# Editing a nanobody against a DsrH-like protein

The target, a DsrH-like protein from an unclassified Methanothrix: MDVFLLTKPPKSERSELCLKLLVRSERSRLYLAGDGVYHLLSQAGEIPPSCDVLACKEDVAARGVVPSGRAEVLDEFYDNLVEEVMESTGRFFSF

The starting binder, a 113-residue nanobody: DVQLVESGGGLVQPGGSLRLSCAASESDLDVDLLAWYRQGPGEQRELVAVIFLPDVKRYADSVKGRFTISRDNAKNMVYLLMSNLRPEDTAVYYCNRDSGGPWGQGTQVTVSS

A model of the two together, with the target as the first chain:
Amino acid sequence: MDVFLLTKPPKSERSELCLKLLVRSERSRLYLAGDGVYHLLSQAGEIPPSCDVLACKEDVAARGVVPSGRAEVLDEFYDNLVEEVMESTGRFFSF
Amino acid sequence: DVQLVESGGGLVQPGGSLRLSCAASESDLDVDLLAWYRQGPGEQRELVAVIFLPDVKRYADSVKGRFTISRDNAKNMVYLLMSNLRPEDTAVYYCNRDSGGPWGQGTQVTVSS
Repeated sequence: MDVFLLTKPPKSERSELCLKLLVRSERSRLYLAGDGVYHLLSQAGEIPPSCDVLACKEDVAARGVVPSGRAEVLDEFYDNLVEEVMESTGRFFSF
Repeated sequence: DVQLVESGGGLVQPGGSLRLSCAASESDLDVDLLAWYRQGPGEQRELVAVIFLPDVKRYADSVKGRFTISRDNAKNMVYLLMSNLRPEDTAVYYCNRDSGGPWGQGTQVTVSS
């Protein structure tokens, strides 16, 4: 399981790199925090259907983003992220 | 891009202690997540400890209770305090933002009687 943290908004250089690497991953989980939660607002054409998507509840609420059910919204987002990074056998990428 | 520099390694006897340091080469106070990795002779690099912000910390089972990761935001430093060291902790230790590199030179820790 590859784990991706994305904190930058759509159309940034970091976000585009993240999405390119995400498409290359066989099995991935994408954590959205900060301005990264805006990736939920688009028609979301870039996130692979096989990728699990998690979003920080506080950041989603602060920005008025309404998740479409594509993402699991987490209260304990950072604890869950760090625990998975420690337990995952895959790679970890931060954007 | 932020360059991270490891230091503080050395030769130590079993049961000893060392504190490793990870310094950013630039004034980047918003480095959110930092991790320590280690690579023993002939082994793959393994994740040892992670710190996200000052309060979220996790450790590999092999070091839990012996190693402590901490962060000094004022100095832009992350530390790994290693206690009760064992020969199997012998490795080059690296810090990084993620597992994707680039990797620094690391700092050698050797635990030998």

The site combines a target helix, running through Y78, V82 and M86, with a strand carrying F92, F93 and S94. The target's L5, T7 and R14 lie nearby. The nanobody's CDR2 and framework L47 cover the helix, while CDR1 and CDR3 meet the strand. Residues are numbered sequentially along each chain, without an antibody numbering scheme.

All structures and binding effects here are computed predictions, not experimental findings.

## 1. V50P/D98V

The binder's V50, in CDR2, rests on the target's V82 and M86. D98, in CDR3, touches target F92 and F93 and hydrogen-bonds to the S94 backbone. What V50P/D98V does, basically, is leave predicted binding as it was.

P50 keeps both helix contacts, but V98 holds only F92. The binder's S99 loses its hydrogen bonds to F92 and leans on it instead, while L33 reaches target V85. Gains and losses may cancel, and the starting design remains the current lead.

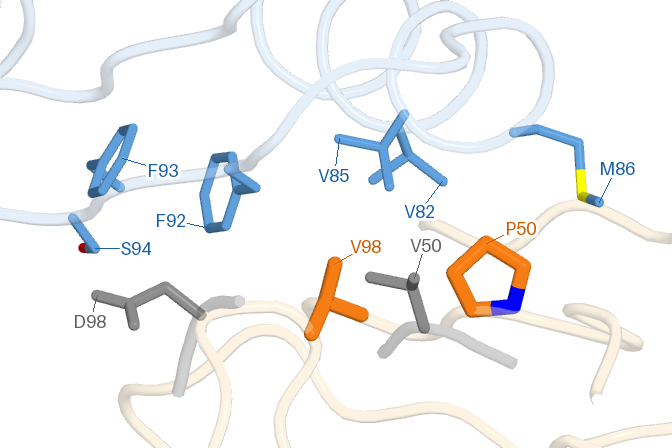
V50P/D98V near target V82, M86 and F92, with old side chains gray, new ones orange and target residues blue. These views use one predicted model apiece and draw its polar contacts as dashes; the text counts only contacts that most of the models share.

## 2. R58Y/D98Y

R58, in CDR2, forms a salt bridge with the target's D79 and lies across V82 and M86, while D98 sits against the strand. In this binder, R58Y/D98Y sharply reduces predicted binding.

No reliable pose emerges. Two charges give way to bulky rings, and either change could be responsible.

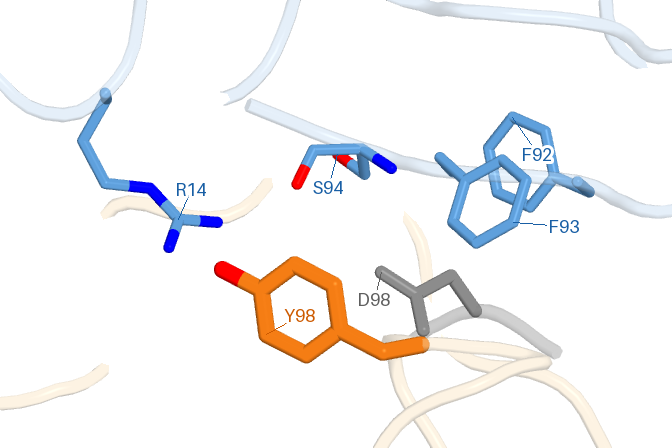
D98Y near target F92, F93 and S94, overlaid on the earlier design's pose.

## 3. L33M/R97F

L33, in CDR1, presses against the target's F92, and R97, in CDR3, only grazes F92 and S94. Here's what L33M/R97F does to this binder: it lowers predicted affinity.

The binder's placement is uncertain, so contacts cannot explain why two hydrophobic replacements fare poorly.

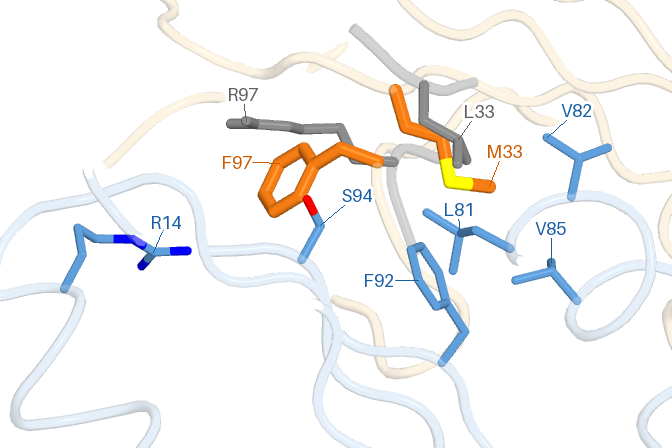
L33M/R97F near target L81, F92 and S94.

## 4. L33A/S99G

The binder's L33 and S99 both hold the target's F92, one through packing and the other through hydrogen bonds to its backbone. L33A/S99G is worth a look, because it severely impairs modelled binding.

There is no dependable pose. Alanine offers less surface, and glycine drops a hydroxyl and loosens CDR3, so the pair may weaken both holds at once.

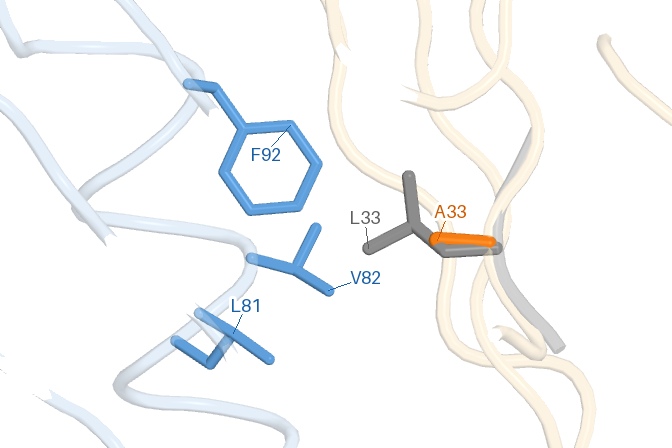
L33A near target L81, V82 and F92, overlaid on the earlier design's pose.

## 5. R58N/D98L

The binder's R58 pairs with target D79, and D98 hydrogen-bonds to target S94. What R58N/D98L does is reduce predicted binding.

The complex is too uncertain to read. Asparagine has no charge and leucine's side chain cannot hydrogen-bond, but their effects can't be separated.

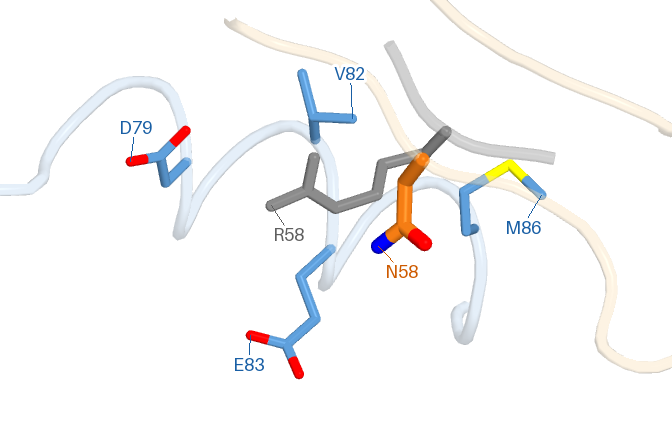
R58N near target D79, V82, E83 and M86.

## 6. F52T/L53G

In CDR2, F52 touches the target's L5, Y78 and V82, while L53 has no lasting contact. In this binder, F52T/L53G greatly boosts predicted binding, and the variant becomes the current lead.

T52 touches only Y78, and G53 stays free of the target. Elsewhere, the binder's D32 picks up target T7, and S99 adds packing against F92. A smaller, more flexible CDR2 may let the other loops settle closer, though neither edit can be credited alone.

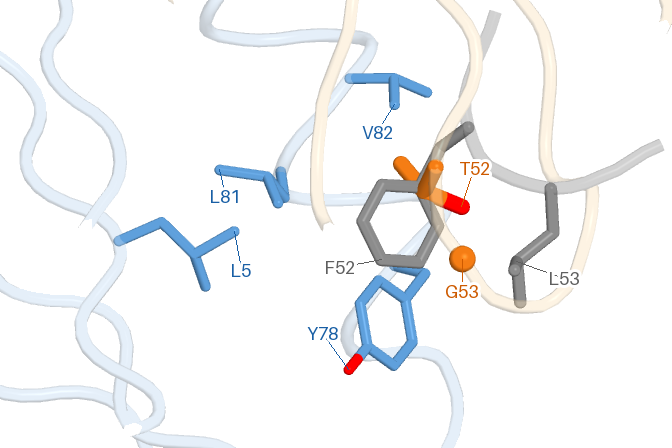
F52T/L53G near target L5, Y78, L81 and V82.

## 7. V31D/P54F

V31, in CDR1, makes no consistent contact, and P54, in CDR2, sits against the target's Y78. Here's what V31D/P54F does: it lowers predicted affinity.

F54 still meets Y78, but D31 only brushes target L5 and T7, and the binder's D32 loses T7. Removing proline may cost CDR2 a useful shape.

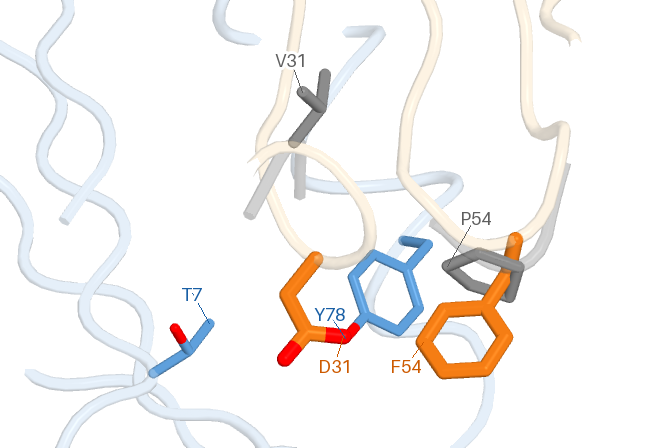
V31D/P54F near target T7 and Y78.

## 8. L29I/V31D

Neither L29 nor V31, both in CDR1, has a steady hold on the target. L29I/V31D is worth a look, because it improves predicted binding. It becomes the current lead.

I29 stays off the interface, while D31 takes over target T7 from D32. The target's S94 gains hydrogen bonds with the binder's D32, L33 and R97, suggesting that the loops fit the strand better. V31D also appears in variant 7, so its partner edit evidently matters.

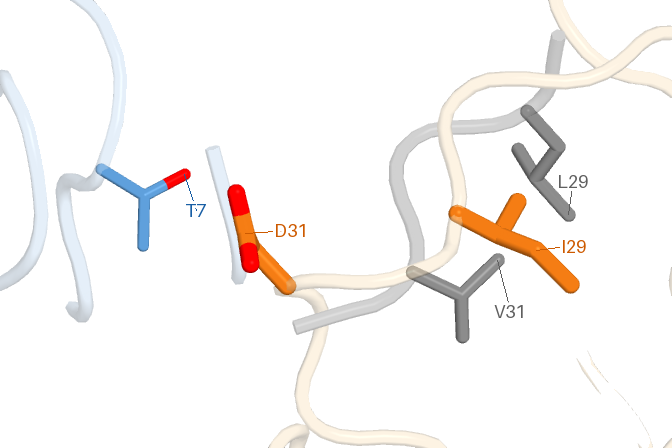
L29I/V31D near target T7, with the old binder overlaid on the new pose.

## 9. R58N/R97T

The binder's R58 now forms a salt bridge with target E83 and covers V82 and M86. R97 pairs backbones with target S94, but sits near the similarly charged R14. What R58N/R97T does, basically, is weaken modelled binding.

N58 keeps V82 and M86, and T97 keeps the backbone bond. The salt bridge disappears, as does the bond from the binder's D32 to S94. Any relief of charge repulsion seems too small to compensate.

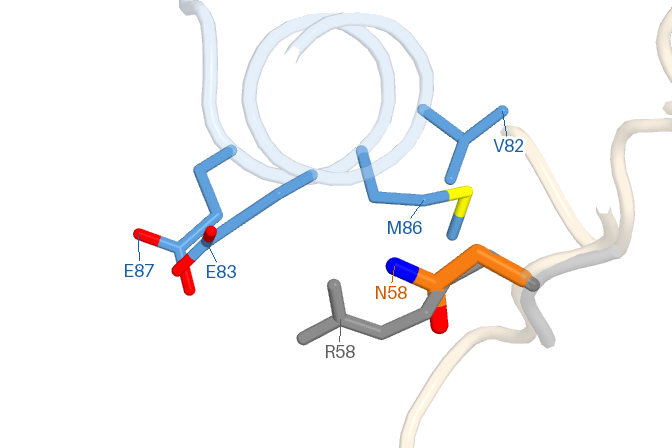
R58N near target V82, E83, M86 and E87.

## 10. N96Q/D98N

In CDR3, N96 has no regular contact, while D98 touches the target's F93 and hydrogen-bonds to the S94 backbone. In this binder, N96Q/D98N boosts predicted binding, giving a new current lead.

Q96 just reaches target F92, and N98 keeps F93 without the hydrogen bond. The contacts don't explain the gain, though a neutral amide may be easier to bury beside an aromatic ring than a charge is.

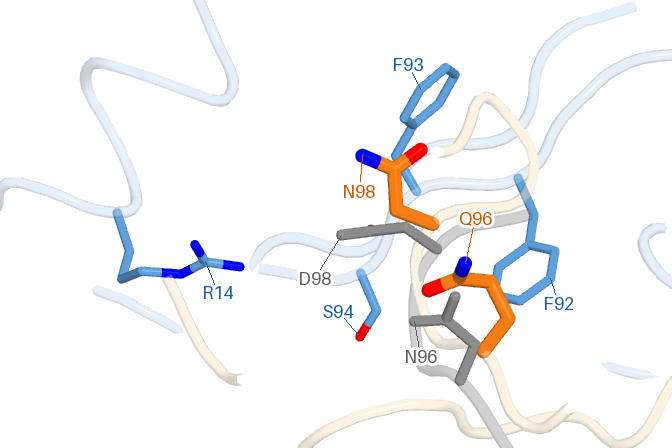
N96Q/D98N near target R14, F92, F93 and S94.

## 11. D30S/R58G

D30, in CDR1, has no stable contact. The binder's R58 bridges to both target D79 and E83 and covers V82 and M86. Here's what D30S/R58G does to this binder: it keeps predicted affinity about the same, so the current lead stays.

S30 remains off the target, and G58 hardly touches the helix. Unless D30S masks a loss, those salt bridges are dispensable, which cautions against blaming them for variants 2, 5 and 9.

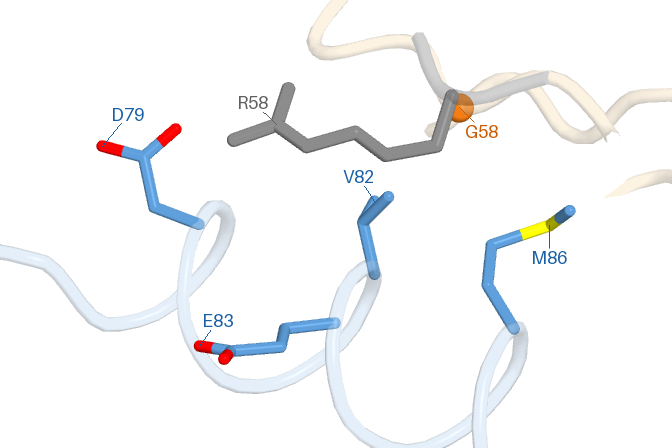
R58G near target D79, V82, E83 and M86.

## 12. R97F/N98L

The binder's R97 pairs backbones with target S94, and N98 rests on target F93. R97F/N98L is worth a look, because it badly impairs predicted binding.

No trustworthy pose results. These edits also accompany losses in variants 3 and 5 (phenylalanine at 97, leucine at 98), hinting that this stretch of CDR3 prefers polar side chains.

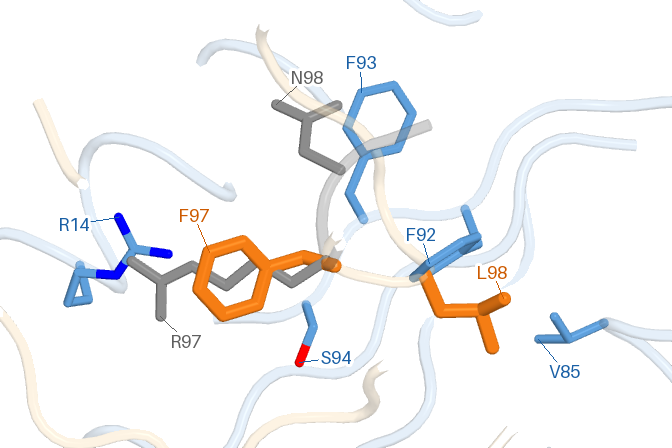
R97F/N98L near target R14, F92, F93 and S94, overlaid on the earlier design's pose.

## 13. L33N/P54R

The binder's L33 now lies against target L81 and F92, with a backbone hydrogen bond to S94. P54 touches target Y78. What L33N/P54R does is cut predicted binding steeply.

The binder finds no clear placement. Polar side chains probably suit these hydrophobic contacts poorly, though either edit could dominate.

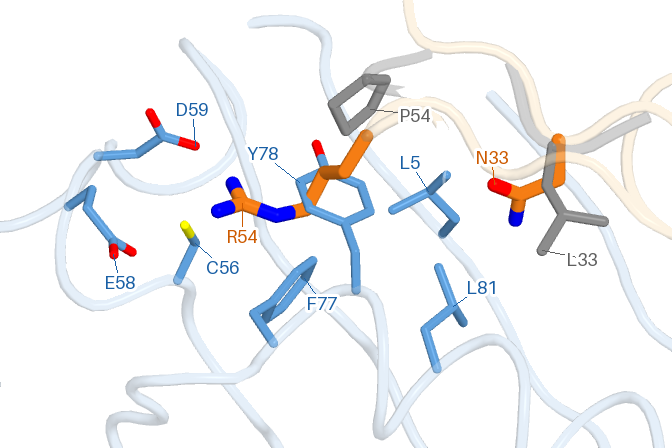
L33N/P54R near target L5, Y78 and L81, overlaid on the earlier design's pose.

## 14. P54W/S99Y

The binder's P54 meets target Y78, while S99 both touches and hydrogen-bonds to target F92. In this binder, P54W/S99Y greatly reduces modelled binding.

W54 keeps Y78, but Y99 loses F92 and merely skims target L17 and F95. The binder's D31, D32 and A35 also lose T7, S94 and F92, respectively. Tyrosine may be too large to sit where serine does.

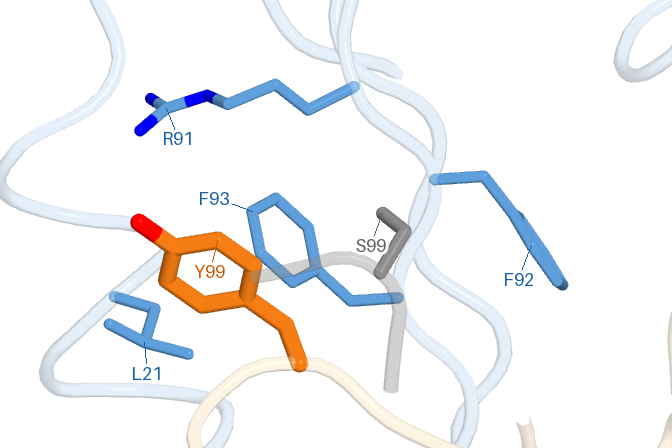
S99Y near target R91, F92 and F93, with the old binder overlaid on the new pose.

## 15. V50F/G100V

The binder's V50 sits on target V82 and M86, and G100, in CDR3, lightly touches target R91, F92 and F93. Here's what V50F/G100V does: it lowers predicted affinity by a wide margin.

The pose is unresolved. Both edits add bulk close to the target, so crowding is plausible.

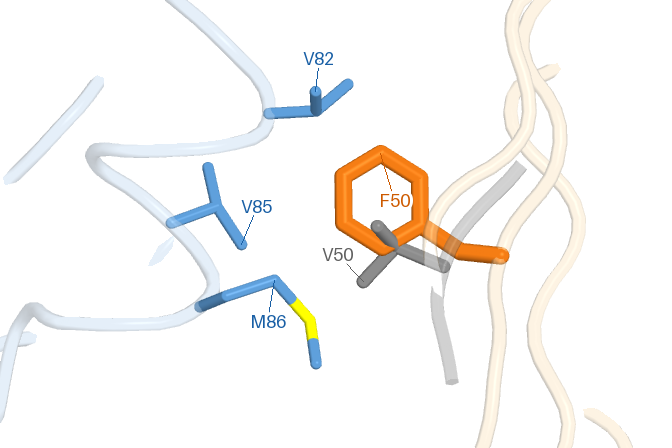
V50F near target V82, V85 and M86.

## 16. L33Y/Y59G

The binder's L33 contacts target L81, F92 and S94, while Y59, in CDR2, grazes target M86. L33Y/Y59G is worth a look, because it strongly impairs predicted binding.

The pose shifts. Y33 touches F92 and S94 but loses L81 and the backbone bond, and G59 still grazes M86. The binder's S99 gains target R14, F93 and S94, but D31, D32 and A35 lose their holds on T7, S94 and F92. The larger ring may push CDR1 out of place.

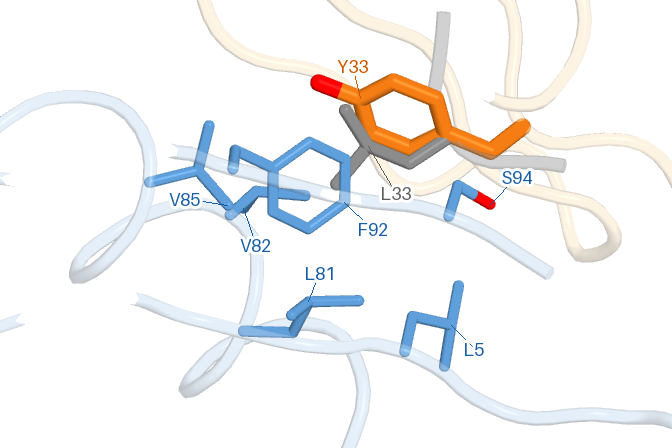
L33Y near target L81, F92 and S94.

## What this target wants

The best design is variant 10, carrying L29I/V31D/F52T/L53G/N96Q/D98N. It is predicted to bind far better than the start, with a confidently modelled interface.

Its sequence: DVQLVESGGGLVQPGGSLRLSCAASESDIDDDLLAWYRQGPGEQRELVAVITGPDVKRYADSVKGRFTISRDNAKNMVYLLMSNLRPEDTAVYYCQRNSGGPWGQGTQVTVSS

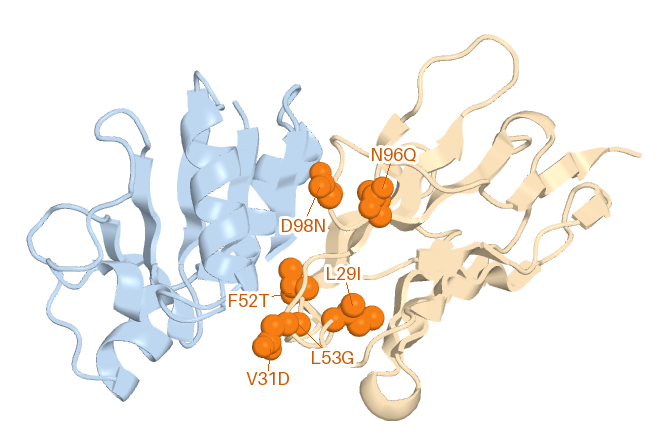
The final complex, with the target pale blue, the binder pale orange and side chains that differ from the start as orange spheres.

Because the edits come in pairs, preferences at single positions are inferences.

Along the target's strand, the predictions favor hydrophobic cover with hydrogen bonds beside it. The binder's L33, A35 and Y37 gather around target F92, and S99 bonds to its backbone. The binder's D32, L33 and R97 bond to target S94, while D31 meets T7 and D1 pairs with R14. Leucine at binder position 33, serine at 99 and polar residues at 97 and 98 fare best.

On the target's helix, the predictions favor modest side chains: the binder's L47, V50 and V56 over the V82, V85 and M86 patch, and T52 and P54 against Y78, with glycine at 53. The binder's R58 pairs with target D79 and E83 but appears optional.

The main thing to avoid is aromatic bulk. Every variant adding a ring at binder position 33, 50, 54, 58, 97, 98 or 99, apart from compact proline at 50, is predicted to bind worse, and the largest predicted gain comes from the pair that trims CDR2.